A nanobody against an EcoEI R protein C-terminal domain-containing protein

Our target is a bacterial EcoEI R protein C-terminal domain-containing protein, or possibly one domain of it. The site combines an extended stretch near its N-terminus with nearby helices and loops, where aromatic and aliphatic side chains lie among charged ones.

The target sequence: MVVNIESKSKAFLFDWKLSWKYFEKYMKQKEGVRGNAKVREQILAFVRRVLNDNKLRFITRADIPKVESVLKESAGENPFFQKASKLFVNFLNHYLE

The starting nanobody: QVQLQESGGGLVQPGGSLRLSCAASGLSISDYSASWYRQAPGKERELVATTSPDGDETQYADSVKGRFTISRDNAKNTVSLQMNSLKPEDTAVYYCNLVRATPRGPINYWGQGTQVTVSS

This is the structural model for those sequences.
């Protein structure tokens, strides 16, 4: 019996330690960040730090609101980190659709 | 062809223990994050426990922390869930799940499930 039961998006897991390269690939396709490796590295460092600090390695689609909340909290009023937060949340919605 | 076969479910009294096992064939689990999910009647399937491909990191639902332990044996291609101090609220069908990241999104495999019933 084939066990390939398609689950709802809530069951799909994003393992950050093994998947962060797909976020970098996503950024290389985006205006404002695709041509600037230093900016992309700063965005990765921010997102990685927030995810690690909140113990968010295994993320399902249902976890996206929590991820967004902790990113916004860490970004505060800093426009760069606010943009980084939105970019990662957009990536998660795209990757886990 | 990939197959995930759960076993070890059954009827147990509150406070009892069960050990679930998931045997995989048709792939190597060493490439996958492994999870146990459960679904009670009338409820959505919920994540119970997850372990990384090499087993170096695990995560548990708050409702099972301290009572359940996920483990994997990549050499035997198996994933296990030790369930201690079982409660009626743990009654559900338990599903084994393997996930691997790809450029286009995660790939999931699911087992058929094994029933766990906790009743006095």
């Amino acid at each position: 019996m084939v066990v390939n039961i398609e689950s709802k998006s809530k069951a799909f897991l994003f393992d950050w330690k093994l998947s962060w390269k797909y976020f970098e690939k996503y950024m290389k396709q985006k205006e404002g960040v695709r041509g600037n490796a230093k900016v992309r590295e700063q965005i990765l460092a921010f997102v990685r730090r927030v995810l690690n600090d909140n113990k968010l390695r295994f993320i399902t689609r249902a976890d996206i609101p929590k991820v967004e909340s902790v990113l916004k909290e860490s970004a505060g009023e800093n426009p760069f980190f606010q943009k980084a937060s939105k970019l990662f949340v957009n990536f998660l919605n795209h990757y886990l659709e | 062809q990939v197959q995930l076969q759960e076993s070890g479910g059954g009827l147990v009294q509150p406070g009892g223990s069960l050990r679930l096992s998931c045997a995989a064939s048709g792939l190597s689990i060493s490439d996958y994050s492994a999870s146990w999910y459960r679904q009670a009647p009338g409820k959505e399937r919920e994540l119970v426990a997850t372990t990384s491909p090499d087993g170096d990191e695990t995560q548990y639902a708050d409702s099972v922390k301290g009572r359940f332990t996920i483990s994997r044996d990549n050499a035997k291609n198996t994933v296990s869930l030790q369930m201690n101090s079982l409660k009626p609220e743990d009654t559900a069908v338990y599903y084994c799940n393997l996930v691997r990241a790809t450029p286009r999104g995660p790939i999931n495999y699911w087992g058929q499930g094994t029933q766990v019933t906790v009743s006095s």

Residues are numbered sequentially along each chain, without an antibody numbering scheme. The structures and binding effects we discuss may be plausible, but all are computed and none is measured.

At the start, the binder's CDR2 lies against target L18 and F58 and forms salt bridges with target K17 and R57. CDR3 covers target F12, L13, Y22 and Y95, while framework residues meet the target's N-terminal stretch. Every edit is to the binder, and each variant is made from and compared with the template, the best design so far.

1. We begin in CDR3 with G105I, which is predicted to bind much more weakly. The glycine only grazes target Y95, and with isoleucine the complex has no reliable pose. Perhaps the loop needs glycine's backbone freedom, or lacks room for a branched side chain. The starting design remains the template.

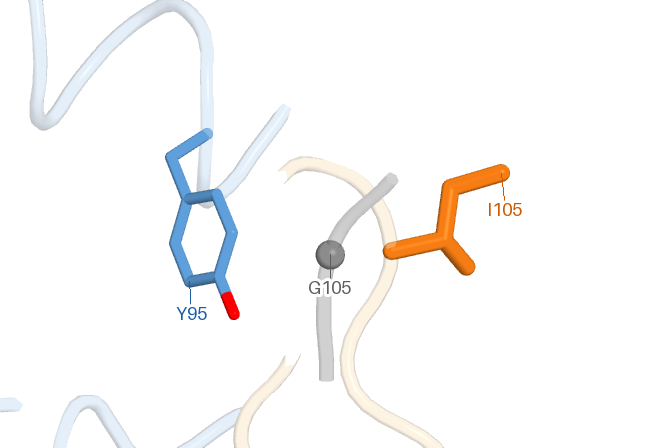
G105I is laid onto the earlier pose near target Y95, with the old residue in gray, the new in orange and the target in blue. Only one of the repeated predictions is pictured each time, with dashes for its possible hydrogen bonds; the text follows the consensus of the predictions, so the two can differ.

2. At the same position, G105P is predicted to bind more weakly. Glycine's light touch on target Y95 gives way to a model too uncertain to read. Proline restricts the backbone, so this too would fit a loop that relies on glycine, and we keep G105.

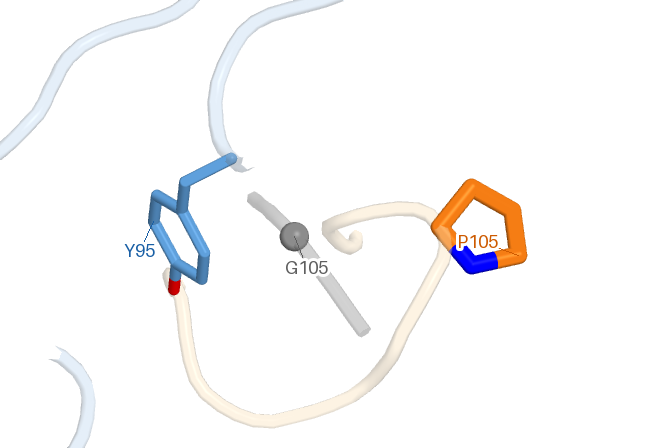
G105P is overlaid on the earlier pose beside target Y95.

3. Pairing G105K with N108K in CDR3 gives a variant predicted to bind much more weakly. In the template, G105 brushes target Y95 and N108 rests on target F12, but the variant cannot be placed with confidence. Losing the glycine may be explanation enough, so the effect of N108K is unknown. Neither edit is kept.

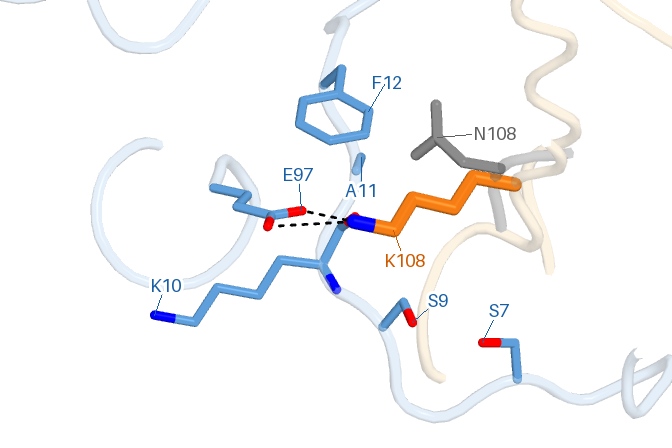
N108K is shown among target S7, K10, A11, F12 and E97.

4. In CDR2, P53L is predicted to bind far more weakly. Proline sits against target L18, whereas leucine yields no trustworthy arrangement. Both are nonpolar, which suggests that the ring's compact shape or its hold on the backbone matters. Proline stays.

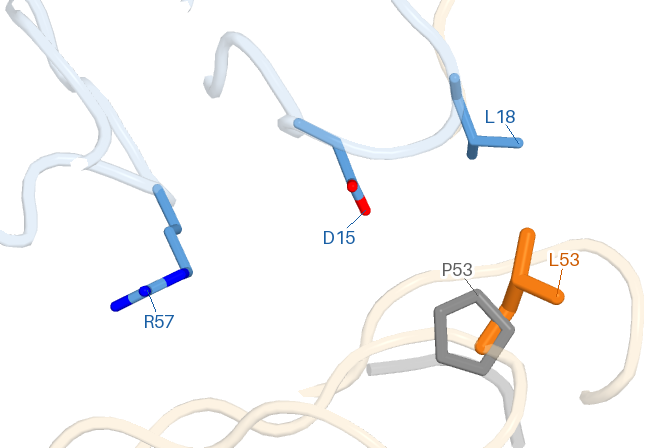
P53L appears with target D15, L18 and R57.

5. With T50A, also in CDR2, the nanobody is predicted to bind more tightly. Alanine lies against target F58 just as threonine does. Elsewhere, binder L47 gains contact with target L13, and binder E44 loses its salt bridge to target K10. A smaller side chain without a hydroxyl may let the surfaces settle better around the aromatic ring. This variant becomes the template.

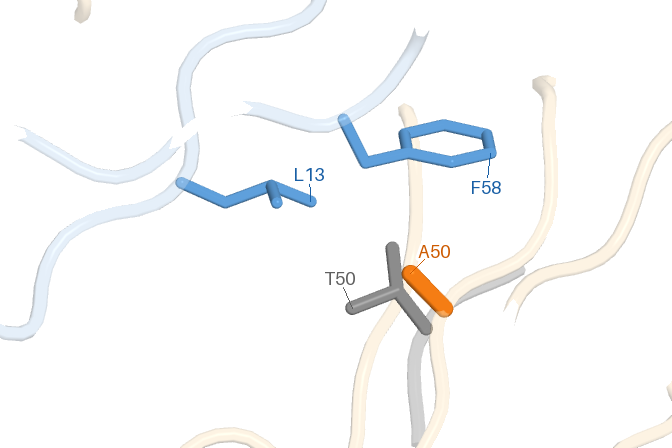
T50A is drawn beside target L13 and F58.

6. Next comes Q59R in CDR2, predicted to bind more tightly. Glutamine leans on target F58 and hydrogen-bonds to its backbone. Arginine preserves those interactions and adds a salt bridge to target D63. The likely benefit is a long, positive side chain that reaches the carboxylate while still covering the ring. We carry Q59R forward alongside T50A.

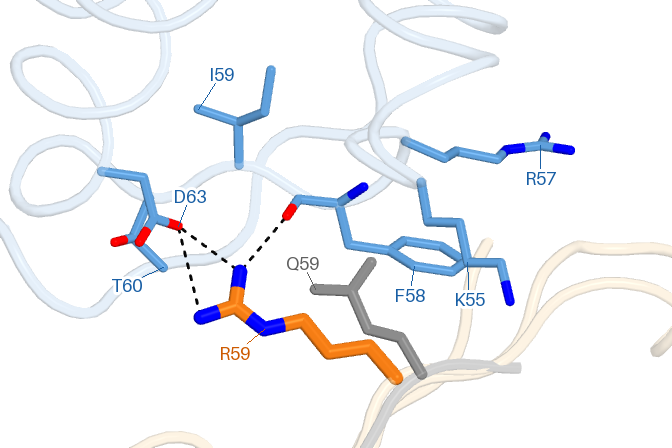
Q59R is shown with target R57, F58, T60 and D63.

7. The CDR2 variant S52H is predicted to bind much more weakly. Serine scarcely reaches target R57 and F58, while histidine presses against target D15, K17 and F58. Binder V99 gains contact with target F12, but the binder loses the E57 salt bridge to target K17, the Y37 hydrogen bond to target L13's backbone and the P106 contact with target L96. The ring seems to crowd out better interactions, so serine stays.

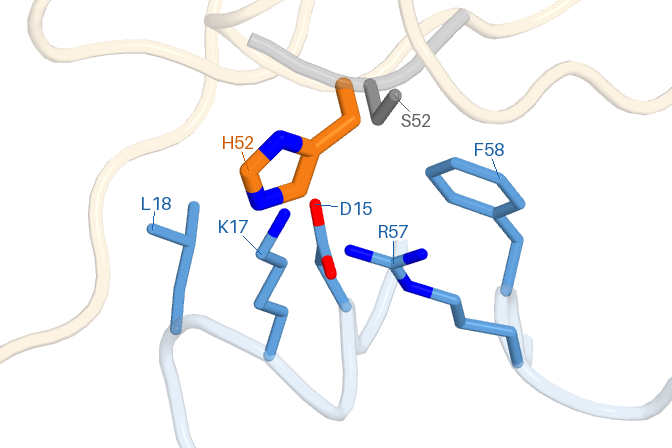
S52H appears among target D15, K17, R57 and F58.

8. Returning to CDR2 position 59, R59P is predicted to bind far more weakly. Arginine engages target F58 and D63, and with proline no dependable pose emerges. Proline cannot supply the salt bridge or the side-chain hydrogen bond, and it may also distort the binder's backbone. We retain arginine.

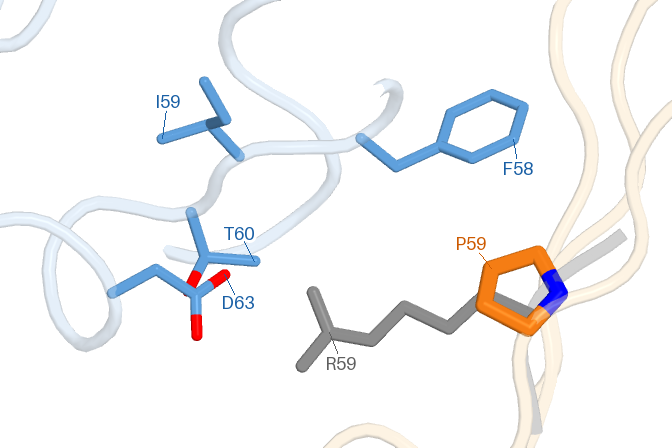
R59P is drawn near target F58, I59, T60 and D63.

9. The charge reversal E57K in CDR2 is predicted to bind much more weakly. Lysine still lies against target R57 and F58, but glutamate's salt bridges to target K17 and R57 are gone. Binder Y37 also loses its hydrogen bonds to the target backbone at A11 and L13, and binder A101 leaves target L18, although binder Q3 gains a hydrogen bond to target M1's backbone. This positive patch appears to want an acidic partner, and glutamate stays.

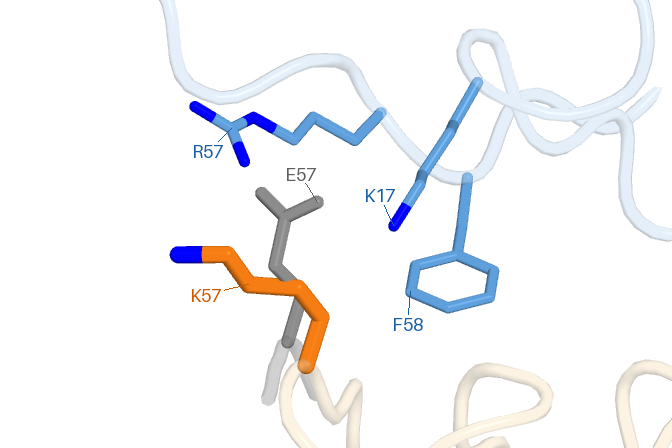
E57K is shown beside target K17, R57 and F58.

10. Next door, T58V is predicted to bind about as tightly as the template. Threonine and the similarly shaped valine both just skim target F58, so the hydroxyl seems to matter little. Binder P53 regains contact with target L18 without a clear benefit, and the template is unchanged.

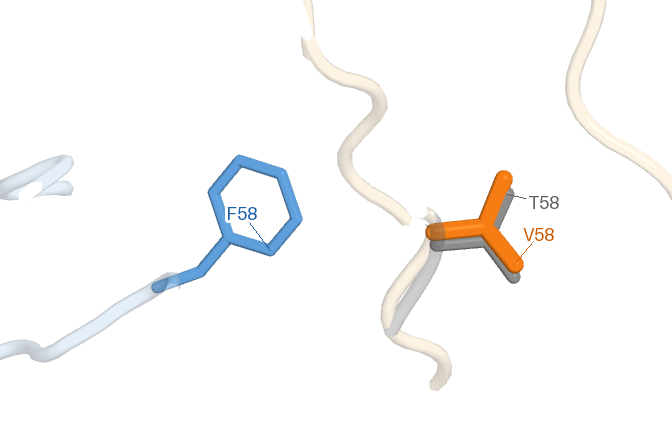
T58V appears next to target F58.

11. Back in CDR3, P106D gives a nanobody predicted to bind far more weakly. Proline nestles against target Y95 and L96, while the aspartate variant finds no convincing placement. A charge is probably costly on that largely nonpolar surface, and the loop may also miss proline's rigidity. We keep P106.

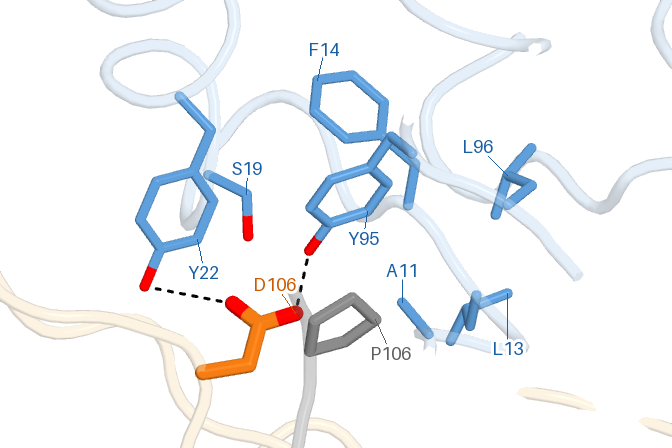
P106D is drawn among target L13, Y22, Y95 and L96.

12. Combining S52R in CDR2 with A101N in CDR3, this variant is predicted to bind much more weakly. Where serine makes little contact, arginine meets target D15, K17 and F58, forming a salt bridge with D15 but approaching the target's positive K17 and R57. Alanine contacts target L18, S19 and Y22; asparagine contacts target S19 and Y95 and hydrogen-bonds to S19. Binder P53 gains contact with target L18, and binder D56 pairs with target K17. However, hydrogen bonds vanish from binder S33 to target D15 and from binder Y37 to the target backbone. Crowding at position 52 would fit the histidine result, though we cannot separate these edits. Both are dropped.

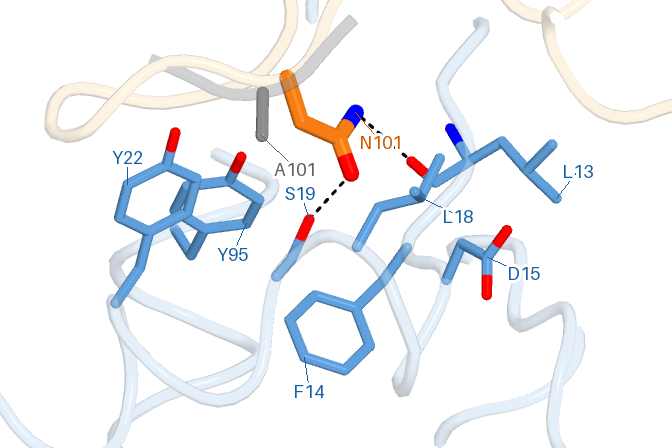
A101N is shown with target L18, S19, Y22 and Y95.

13. With the adjacent CDR3 edits P103I and R104D, the nanobody is predicted to bind more tightly. Proline's contact with target Y22 gives way to isoleucine lying against target K25 and hydrogen-bonding to it through the binder backbone. Position 104 stays peripheral, moving from target Y95 to the edge of target Y22 and K25. Binder Y37 trades its contacts with target A11 and L13 for a hydrogen bond to target F12's backbone, while binder R45 gains target F12 and binder P53 gains target L18. The loop may be reseating, with aspartate better suited than arginine to a nearby lysine, but neither edit can be credited alone. Both join the template.

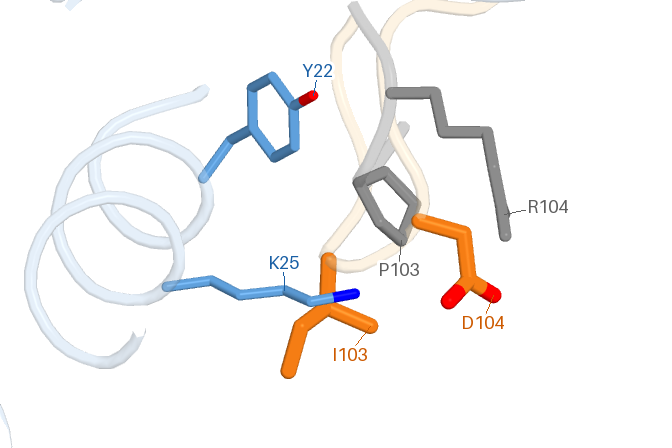
P103I and R104D appear beside target Y22 and K25.

14. In CDR2, A50L is predicted to bind much more weakly. Alanine fits against target F58, whereas leucine leaves the pose unresolved. Since alanine is favored over both threonine and leucine, limited space is the likely reason. Alanine stays.

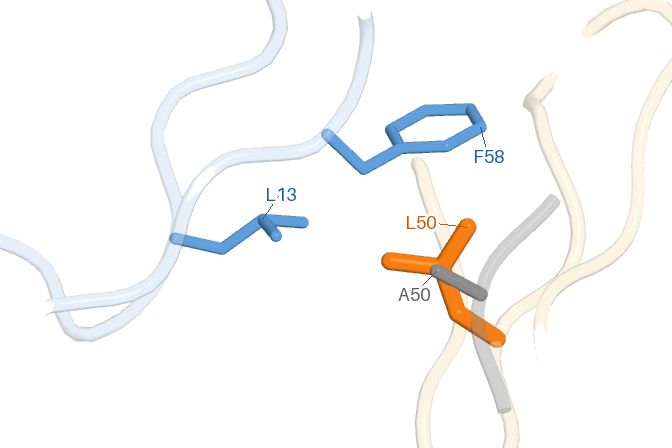
A50L is drawn with target L13 and F58.

15. The CDR2 variant T58S is predicted to bind about as well as the template. Serine, like threonine, hardly meets target F58, and binder E57 loses its contact with that residue at no evident cost. As with valine, a modest change seems tolerated here. The template keeps threonine.

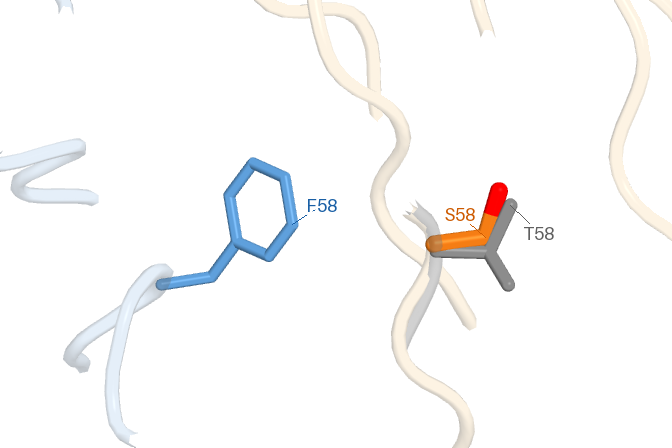
T58S is shown near target F58.

16. When T51F in CDR2 accompanies N108R in CDR3, the variant is predicted to bind far more weakly. In the template, T51 only brushes target F58, while N108 hydrogen-bonds to target K10's backbone and rests on target A11. The variant has no credible pose. Either larger side chain could disturb the fit, and neither is kept.

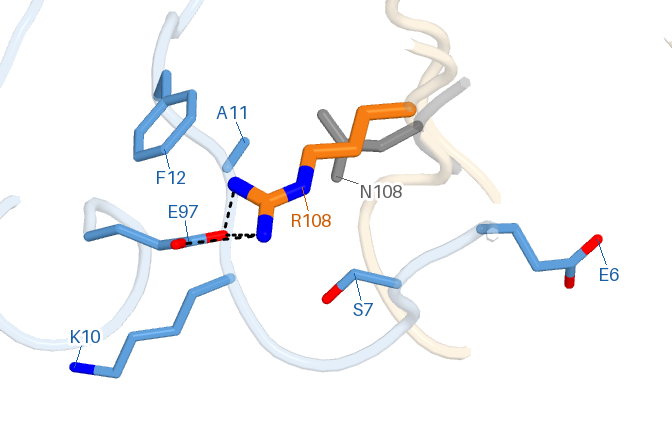
N108R appears among target E6, K10, A11 and F12.

17. With V99S in CDR3, predicted binding is essentially unchanged. Valine lies against target L13, while serine only grazes target L13 and L18. The contacts do not explain why giving up this nonpolar packing costs so little. Valine remains in the template.

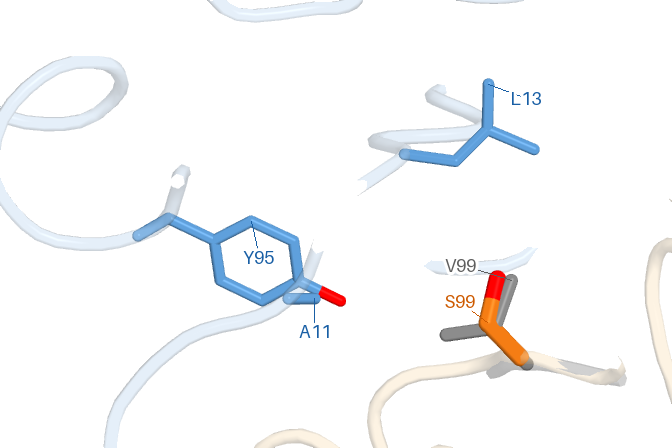
V99S is drawn beside target A11, L13 and Y95.

18. The CDR2 pair P53L and R59S is predicted to bind much more weakly. The template's proline contacts target L18 and its arginine engages target F58 and D63, but the variant's placement is uncertain. Serine is short and uncharged, so it cannot replace the salt bridge. Still, P53L alone is damaging in an earlier template and could account for the result. Neither edit is carried forward.

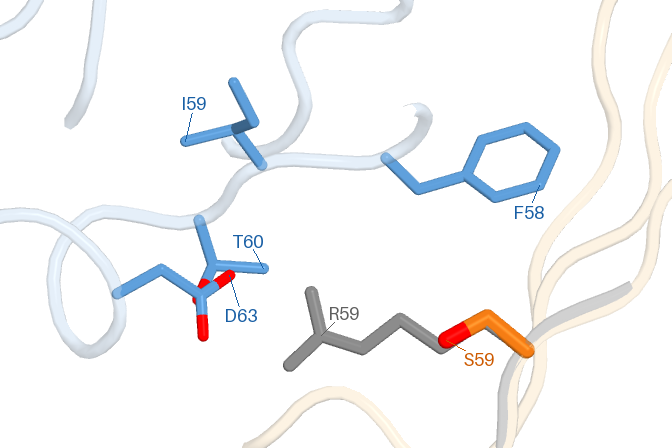
R59S is laid onto the earlier pose near target F58, I59, T60 and D63.

The best design overall is variant 13, carrying T50A, Q59R, P103I and R104D. It is predicted to bind much more tightly than the starting nanobody, and its interface is modelled with confidence.

Its sequence: QVQLQESGGGLVQPGGSLRLSCAASGLSISDYSASWYRQAPGKERELVAATSPDGDETRYADSVKGRFTISRDNAKNTVSLQMNSLKPEDTAVYYCNLVRATIDGPINYWGQGTQVTVSS

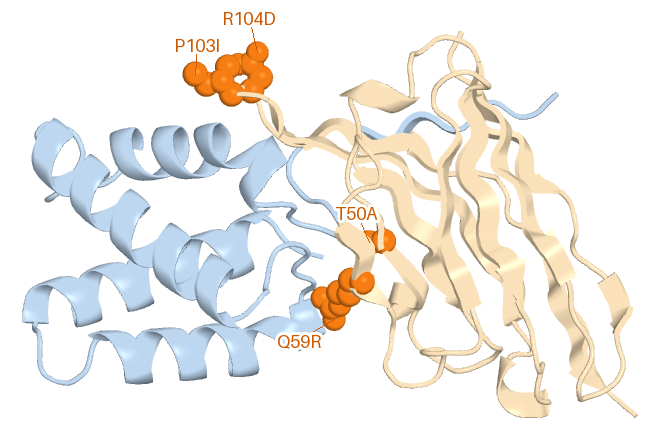
The whole final complex shows the target in pale blue and the binder in pale orange, with side chains that differ from the start as orange spheres.

So what does this target want from a binder? Around target F58, the predictions favor a close-fitting CDR2 with complementary charges. That means a small alanine at binder position 50, glutamate at 57 facing target K17 and R57, and arginine at 59 reaching target D63. They also favor a small serine at binder position 52 and proline at 53 against target L18.

In CDR3, the predictions favor glycine at 105, proline at 106 against target Y22 and Y95, and isoleucine at 103 together with aspartate at 104 near target K25. In the final model, binder S33 hydrogen-bonds to target D15, binder Y37 and N108 hold the target's N-terminal backbone, and framework Y37, R45 and W110 gather around target F12. Binder positions 58 and 99 tolerate the modest changes tried.

The predictions argue against bulk at binder positions 50 and 52, a positive charge at 57, proline at 59 and an acid at 106. They also discourage replacing binder P53 or G105, whose value may lie in shaping their loops as much as in touching the target.